User: The target is a DUF3806 domain-containing protein from Micromonosporaceae, possibly a single domain of it: MTTIEQIDGVDRGDPPHDSSTLVRRCTTLRRKSLDRFTPEDLRIMLGQREAVPILLPLAVDMLVDNPLAEGDFYPGDLLMTVLRLPSSTWVTLQDGRRRLTAAVAAVDLDPADLPPEVIDAVATAKQNSV

The starting design is a 93-residue minibinder: MLEKDFEELEESLKEALKKIKERGEDGNPPYDPKQDISVFLVEQIDKILERNGLDGDEALRKRARRLVYESIKSGEYLDPEKFVEKLKEVFNN

Predicted starting complex, target first:
């Protein structure tokens, strides 16, 4: 299917031999088919502000379906990464932002054992939806 | 067996922290050091789990990954001996 390299036309080459784990992982993900991206793949790339115009719509679709989608660390760790993106990144995705806020506001906190930052994000979304 | 894995992890974390410091001293880090260390630690812990036939223990994997997350938040990862001591406790429970 389609990769980030194919969409943006940029070949960054192989990483230097002494590259960190994160650099190697991001390089590999630029060559991974977008339809196989996992919540962790998105968390890593968006955390580094890599390919945001391509990846943010995918992350929004995933999070609208499951706001608590879990990468490596906790339920909602992808959500927290996306919510930390600067407001300027959302200029071309305003409808996506509204859909995400609505989905987060709908999360049921009573039966869930969630990290405090996720609880706070849900509470904020509920407040902004009123 | 596990003791050697934990000794290797402690040394590898010391090395990784040293490399991150060296890159930061060049004034031009291309990446978030905290995210880099977190990805490194998850990778190393996954190798330890696989090497010891523990990769099927989902509860252990989740507890170890939670420790990584908490260590990044608290800054405890900057003390490799203390981090590894806590990781041993996670493996023993």
């Amino acid at each position: 299917m389609t990769t980030i390299e194919q969409i943006d036309g940029v070949d960054r080459g192989d990483p230097p031999h002494d590259s960190s784990t994160l650099v190697r992982r991001c390089t590999t993900l630029r060559r991974k088919s977008l339809d196989r991206f996992t919540p962790e793949d998105l968390r890593i790339m968006l955390g580094q502000r890599e390919a945001v115009p391509i990846l943010l719509p995918l992350a929004v679709d995933m999070l609208v379906d499951n706001p608590l989608a879990e990468g490596d660390f906790y339920p909602g760790d992808l959500l927290m990464t996306v919510l930390r993106l600067p407001s300027s990144t959302w200029v071309t995705l305003q409808d996506g932002r509204r859909r995400l806020t609505a989905a987060v506001a709908a999360v049921d906190l009573d039966p869930a054992d969630l990290p405090p930052e996720v609880i706070d994000a849900v509470a904020t979304a509920k407040q902004n939806s009123v | 067996m596990l003791e050697k894995d934990f000794e290797e992890l402690e040394e590898s974390l010391k090395e990784a922290l040293k490399k991150i410091k060296e890159r930061g001293e060049d004034g031009n880090p291309p990446y978030d050091p905290k995210q880099d260390i977190s990805v490194f630690l998850v990778e190393q812990i996954d190798k330890i789990l696989e090497r010891n036939g523990l990769d099927g223990d989902e509860a252990l994997r989740k507890r170890a990954r939670r420790l990584v997350y908490e260590s990044i938040k608290s800054g405890e990862y900057l003390d490799p001996e203390k981090f590894v001591e806590k990781l041993k406790e996670v493996f023993n429970n």

Where does it sit?

Model: The structures and binding outcomes here are all computed, not measured. The binder's second helix lies against target Thr21, Leu22, Ile44 and Gln48. Binder Ser38, Val42, Val68 and Tyr69 gather around target Phe73, while Arg65 and Lys73 of the binder's third helix form salt bridges with target Asp72 and Glu117. This design is the first baseline, and every edit is to the binder.

User: What happens with phenylalanine 40 to histidine and valine 68 to methionine?

Model: Predicted affinity falls, so the baseline stays. Like the residues they replace, His40 grazes target Thr21 and Met68 rests on target Phe73. However, binder Val42 loses its contact with that ring, and binder Arg65 loses its salt bridge. The longer methionine may crowd its neighbours, though either edit could be responsible.

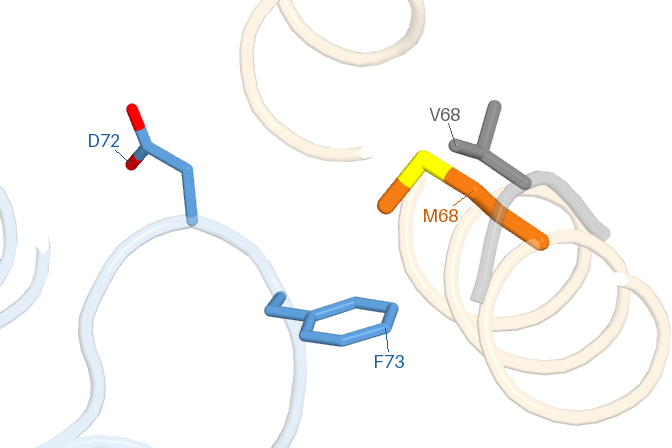
Valine 68 to methionine beside target Asp72 and Phe73, with the old side chain gray, the new one orange and target residues blue. Only one of the repeated predictions is pictured each time, with dashes for its possible hydrogen bonds; the description keeps to bonds found in a majority of the models.

User: And glutamine 35 to arginine with serine 38 to aspartate?

Model: This mutant is predicted to bind far more weakly. In the second helix, Gln35 hydrogen-bonds to target Gln48 and the Ile44 backbone. Arg35 gives up those bonds and sits near target Arg43 and Arg84. Asp38 gains a salt bridge to target Arg43, but repulsion among the arginines plausibly outweighs it.

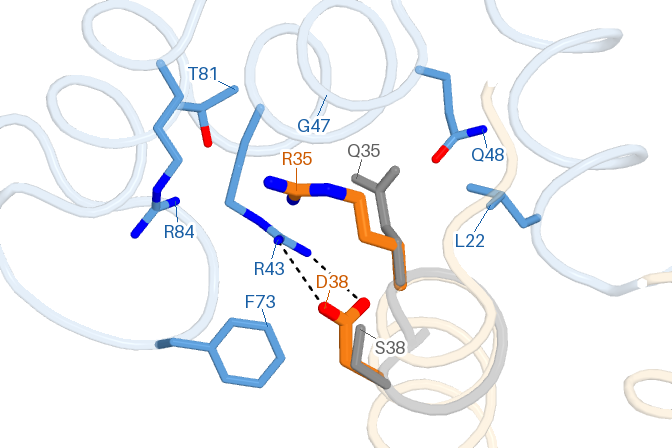
Glutamine 35 to arginine and serine 38 to aspartate, with target Arg43, Gln48, Phe73 and Arg84.

User: What about proline 30 to phenylalanine and glutamine 35 to valine?

Model: The modelled interface improves, and both edits enter the baseline. In the loop before the second helix, Pro30 only brushes target Gln48, whereas Phe30 lies against both Gln48 and Arg49. Val35 drops the glutamine's hydrogen bonds but still touches target Leu22. Added nonpolar contact may more than repay the lost bonds.

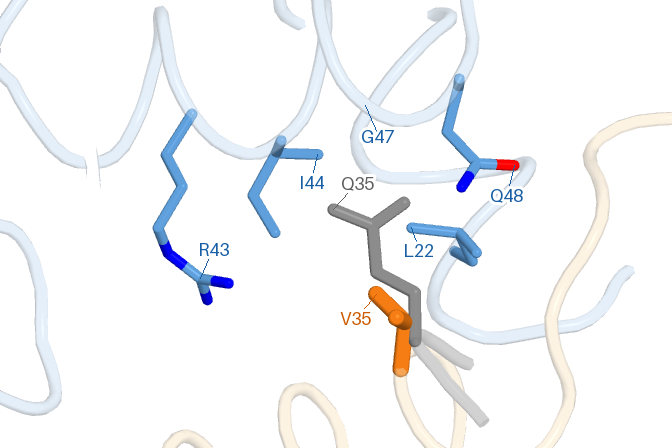
Glutamine 35 to valine, with target Leu22, Ile44 and Gln48.

User: How about aspartate 32 to asparagine and arginine 65 to tyrosine?

Model: Predicted affinity rises, making this the baseline. Loop position 32 sheds its charge and still only skims target Leu22 and Gln48. Tyr65 stays against target Asp72 without the arginine's salt bridge. That bridge appears dispensable, but the contacts do not explain the gain.

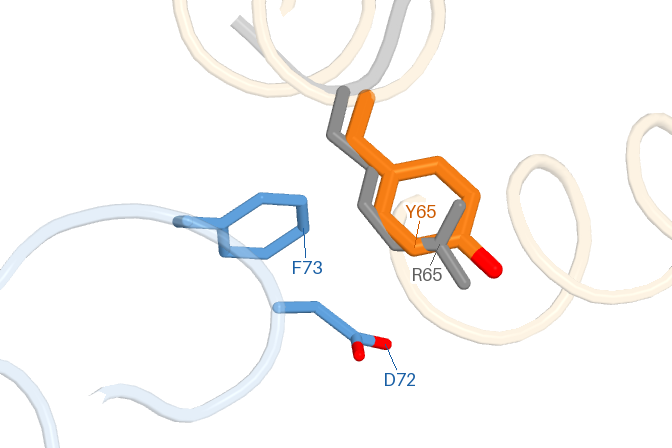
Arginine 65 to tyrosine, beside target Asp72 and Phe73.

User: What do lysine 18 to glutamate and phenylalanine 40 to leucine do?

Model: The modelled interface deteriorates sharply, and the binder docks differently. Position 18, in the first helix, has no stable target contact with either side chain. Phe40 rests on target Thr21, a contact Leu40 lacks. The ring might help position the second helix, though the charge reversal could also matter.

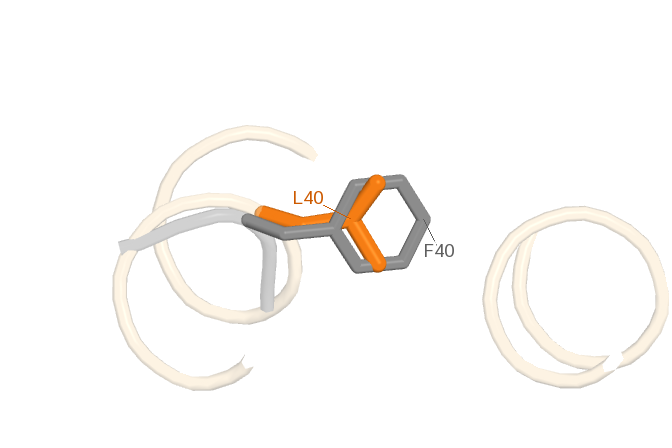
Phenylalanine 40 to leucine, with the old binder laid onto the new pose and no target residue near enough to draw.

User: And asparagine 28 to leucine with tyrosine 69 to tryptophan?

Model: The mutant is predicted to bind more weakly and is set aside. Loop residue Leu28 trades a hydrogen bond to the target's Gln48 backbone for contact with target Leu22, Val23, Cys26, Gln48 and Glu50. Binder Asp36 also loses its bond to the target's Thr21 backbone. Trp69 touches target Phe73 and Tyr74, as tyrosine does. Here, broader contact may not make up for lost hydrogen bonds.

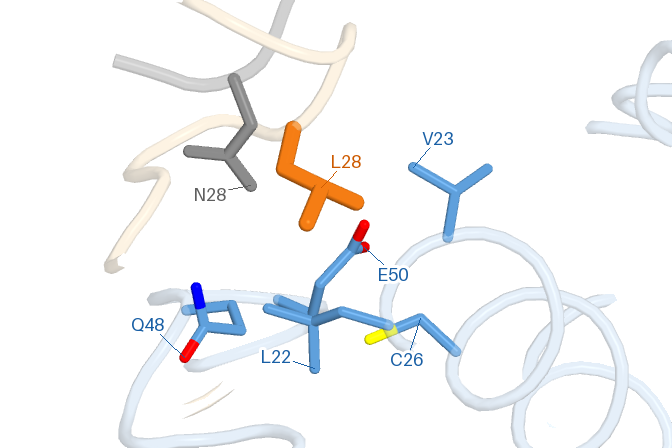
Asparagine 28 to leucine, with target Leu22, Val23, Cys26, Gln48 and Glu50.

User: What about lysine 19 to arginine, glycine 24 to serine and tyrosine 69 to tryptophan?

Model: This one is predicted to bind more tightly, and all three edits join the baseline. Positions 19 and 24, in the first helix, make no lasting target contact before or after. Trp69 now reaches target Pro115 as well as Phe73 and Tyr74. Binder Asn32 gains hydrogen bonds to target Gly47 and Gln48, while binder Arg23 loses its bond to target Asp18. The larger ring plausibly suits this nonpolar patch, but it also appears in the previous mutant and cannot take sole credit.

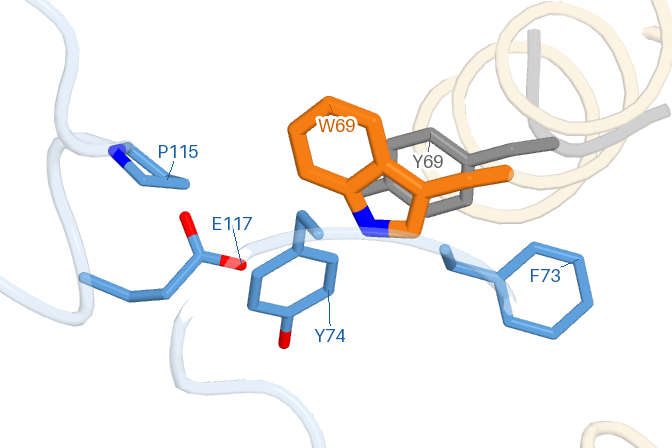
Tyrosine 69 to tryptophan, with target Phe73, Tyr74, Pro115 and Glu117.

User: How do arginine 23 to tyrosine, valine 35 to isoleucine and lysine 73 to arginine fare?

Model: Predicted affinity falls steeply. Tyr23 picks up target Val23, but Ile35 exchanges the valine's contacts with target Ile44 and Gln48 for Leu22, and Arg73 loses the lysine's salt bridge to target Glu117. Even conservative edits may upset a close fit.

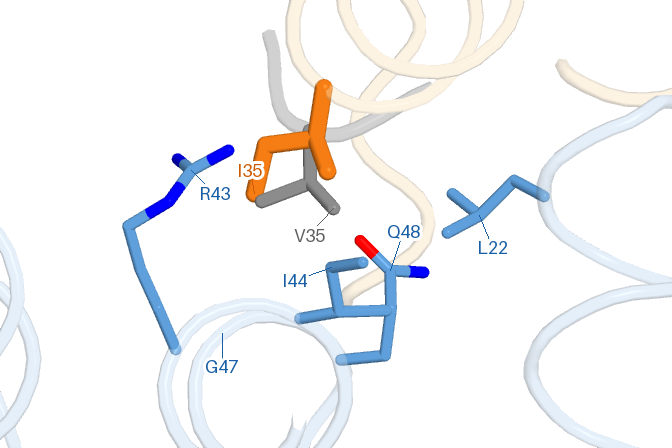
Valine 35 to isoleucine, with target Leu22, Ile44, Gly47 and Gln48.

User: And asparagine 32 to tyrosine, phenylalanine 40 to leucine and valine 42 to methionine?

Model: The modelled interface deteriorates badly, with no reliable placement of the binder. In the baseline, Asn32 bonds to the target's Gly47 backbone, Phe40 grazes target Thr21 and Val42 meets target Phe73. Larger side chains at 32 and 42 may not fit, but there are no trustworthy new contacts to confirm it.

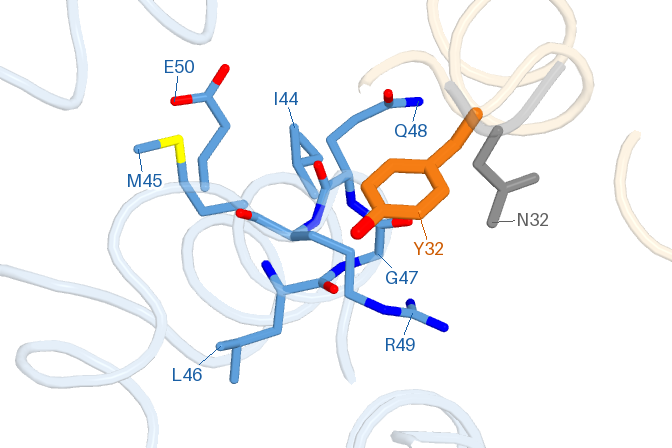
Asparagine 32 to tyrosine, laid onto the baseline pose near target Gly47, Gln48 and Arg49.

User: What comes of arginine 23 to methionine and tryptophan 69 to phenylalanine?

Model: Predicted affinity falls a long way, and the docking becomes uncertain. Arg23 hardly reaches target Ser20, whereas Trp69 spans target Phe73, Tyr74 and Pro115. A smaller ring might cover that patch less well, although the two edits cannot be separated.

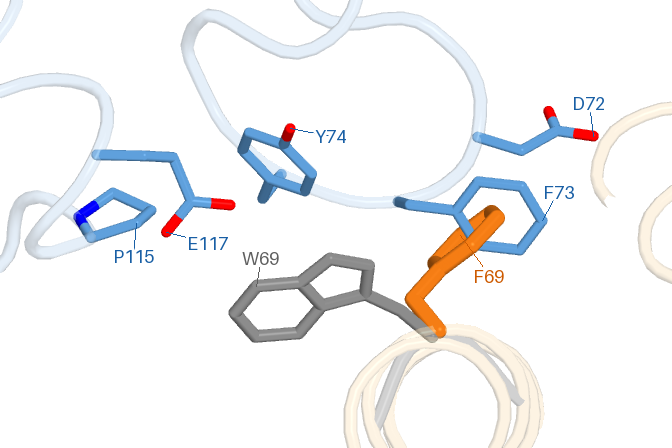
Tryptophan 69 to phenylalanine, laid onto the baseline pose near target Phe73, Tyr74 and Pro115.

User: What about valine 35 to isoleucine, serine 38 to isoleucine and tyrosine 65 to leucine?

Model: The mutant is predicted to bind much more weakly and has no dependable pose. Ser38 hydrogen-bonds to target Arg43 while touching Phe73, and isoleucine's bulkier side chain cannot make that bond. Extra bulk at 35 and removal of the Tyr65 ring from target Asp72 and Phe73 may add to the cost.

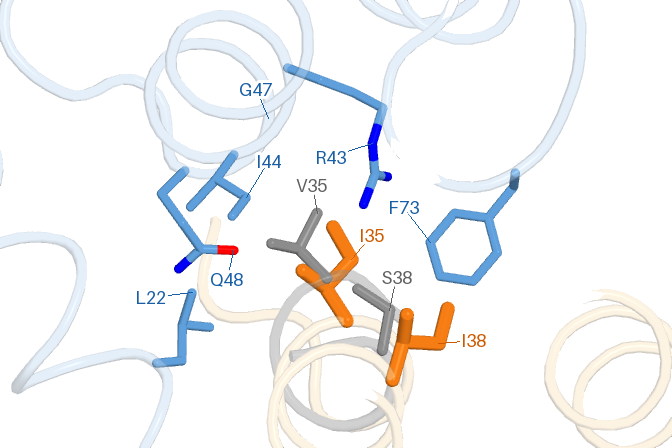
Valine 35 to isoleucine and serine 38 to isoleucine, with target Arg43, Ile44, Gln48 and Phe73.

User: And glutamate 43 to tryptophan with arginine 66 to methionine?

Model: The modelled interface deteriorates severely, leaving the binder's position unresolved. In the baseline, binder Glu43 hydrogen-bonds to target Thr21 and pairs with target Arg24, while binder Arg66 bonds to the target's Phe73 backbone. The largely nonpolar replacements probably cannot maintain these links.

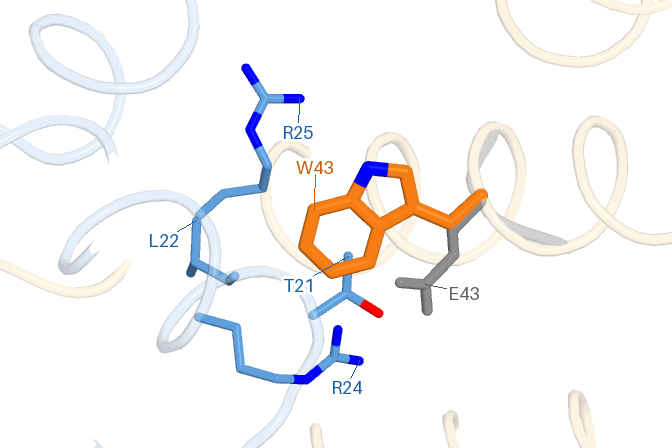
Glutamate 43 to tryptophan, laid onto the baseline pose near target Thr21 and Arg24.

User: How about arginine 23 to proline and phenylalanine 40 to isoleucine?

Model: Predicted affinity falls sharply, and the pose changes. The old residues only skim target Ser20 and Thr21, and the new ones hold no stable target contact. Such small losses explain little. Proline may disrupt the first helix, or isoleucine may alter the binder's own packing.

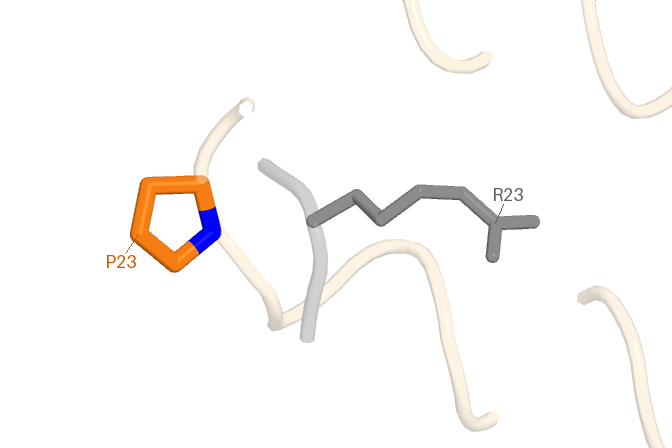
Arginine 23 to proline, with the old binder laid onto the new pose and no target residue near enough to draw.

User: What do asparagine 32 to glutamate and lysine 73 to arginine give?

Model: They give a mutant predicted to bind far more weakly. Glu32 loses the hydrogen bonds to target Gly47 and Gln48, and binder Val35 comes away from target Ile44, Gly47 and Gln48. Arg73 keeps the salt bridge to target Glu117 here, which suggests the loop edit is the costlier one.

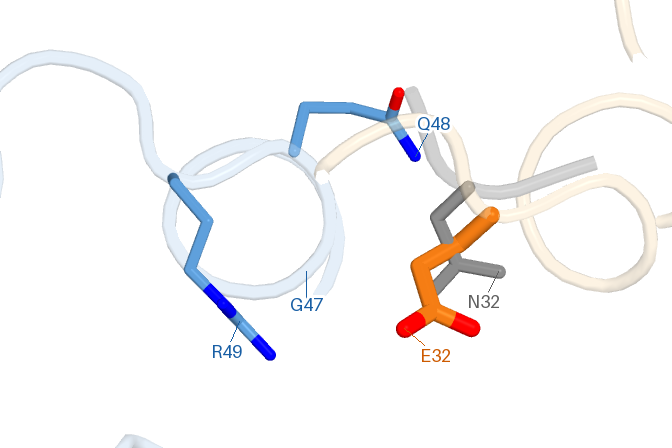
Asparagine 32 to glutamate, with target Gly47, Gln48 and Arg49.

User: And phenylalanine 40 to methionine with lysine 73 to alanine?

Model: The modelled interface deteriorates greatly. Met40 meets target Thr21 more fully than phenylalanine does, but Ala73 has neither the reach nor the charge to pair with target Glu117. Binder Asn32 and Val35 also lose their hold on target Gly47, so the disturbance seems to spread beyond the edited positions.

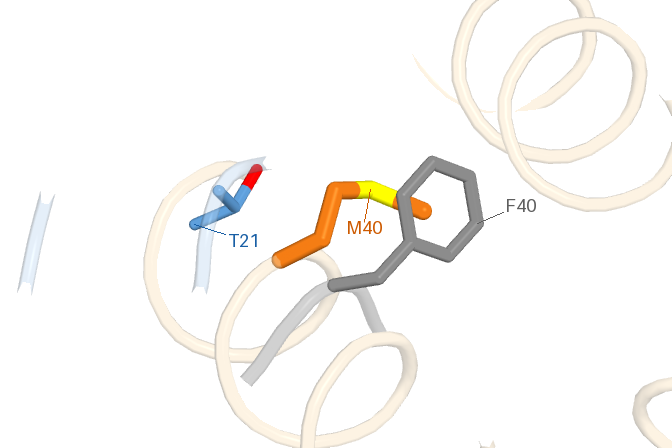
Phenylalanine 40 to methionine, beside target Thr21.

User: What about phenylalanine 40 to methionine with tryptophan 69 to histidine?

Model: Predicted affinity falls heavily. Met40 again rests on target Thr21, while the smaller His69 keeps target Phe73 and Tyr74 but misses Pro115. Binder Asn32 loses its hydrogen bonds, and binder Val35 leaves target Ile44. Similar losses in both Met40 mutants hint that methionine shifts the second helix.

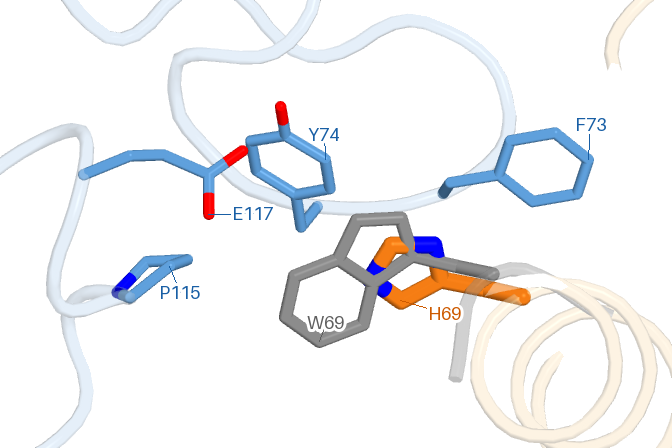
Tryptophan 69 to histidine, with target Phe73, Tyr74, Pro115 and Glu117.

User: And tyrosine 31 to alanine with serine 38 to histidine?

Model: This mutant is predicted to bind much more weakly, in a different pose. Ala31 loses the tyrosine's light touch on target Leu22 and Gln48. Where Ser38 meets target Arg43 and Phe73, His38 lies against target Tyr74 and Pro115 and hydrogen-bonds to Glu117. Histidine may be too large for the serine's place, or the loop may need its tyrosine for support.

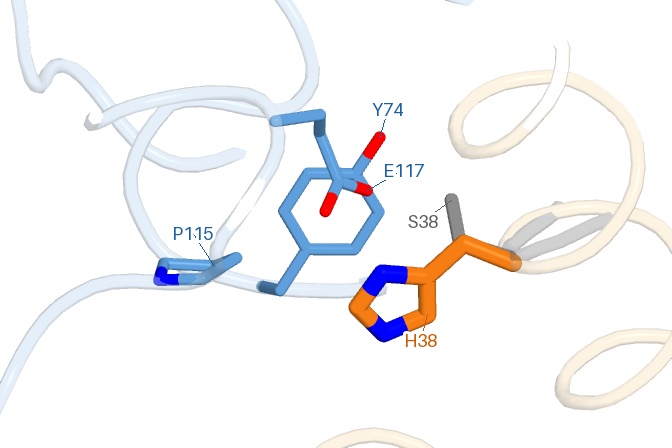
Serine 38 to histidine near target Tyr74, Pro115 and Glu117, with the old binder laid onto the new pose.

User: Which design comes out best?

Model: The best is the baseline carrying lysine 19 to arginine, glycine 24 to serine, proline 30 to phenylalanine, aspartate 32 to asparagine, glutamine 35 to valine, arginine 65 to tyrosine and tyrosine 69 to tryptophan. Its interface is modelled with confidence, and it is predicted to bind far more tightly than the start.

Its sequence is: MLEKDFEELEESLKEALKRIKERSEDGNPFYNPKVDISVFLVEQIDKILERNGLDGDEALRKRAYRLVWESIKSGEYLDPEKFVEKLKEVFNN

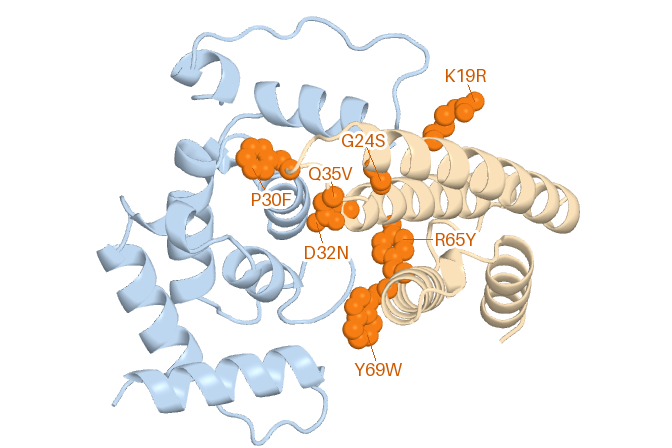
The whole final complex, with the target pale blue, the binder pale orange and side chains that differ from the start as orange spheres.

User: So what does this target want from a binder?

Model: The predictions favor nonpolar cover around target Phe73, from valines at binder positions 42 and 68, tyrosine at 65 and a tryptophan at 69 that extends to target Pro115. Along the target's stretch from Arg43 to Arg49, they favor phenylalanine at binder position 30, a hydrogen-bonding asparagine at 32, compact valine at 35 and small, polar serine at 38. Binder Glu43, Lys62 and Lys73 supply opposite charges for target Arg24, Glu70 and Glu117, respectively, and binder Arg66 bonds to the target's backbone.

They disfavor positive charge or extra bulk at binder position 35, larger residues at 32 and 38, phenylalanine or histidine at 69, and replacing binder Glu43 or Lys73. Every mutant replacing binder Phe40 or Arg23 also fares worse, despite their slight target contact. Since all the edits come in groups, each preference for a single position remains an inference.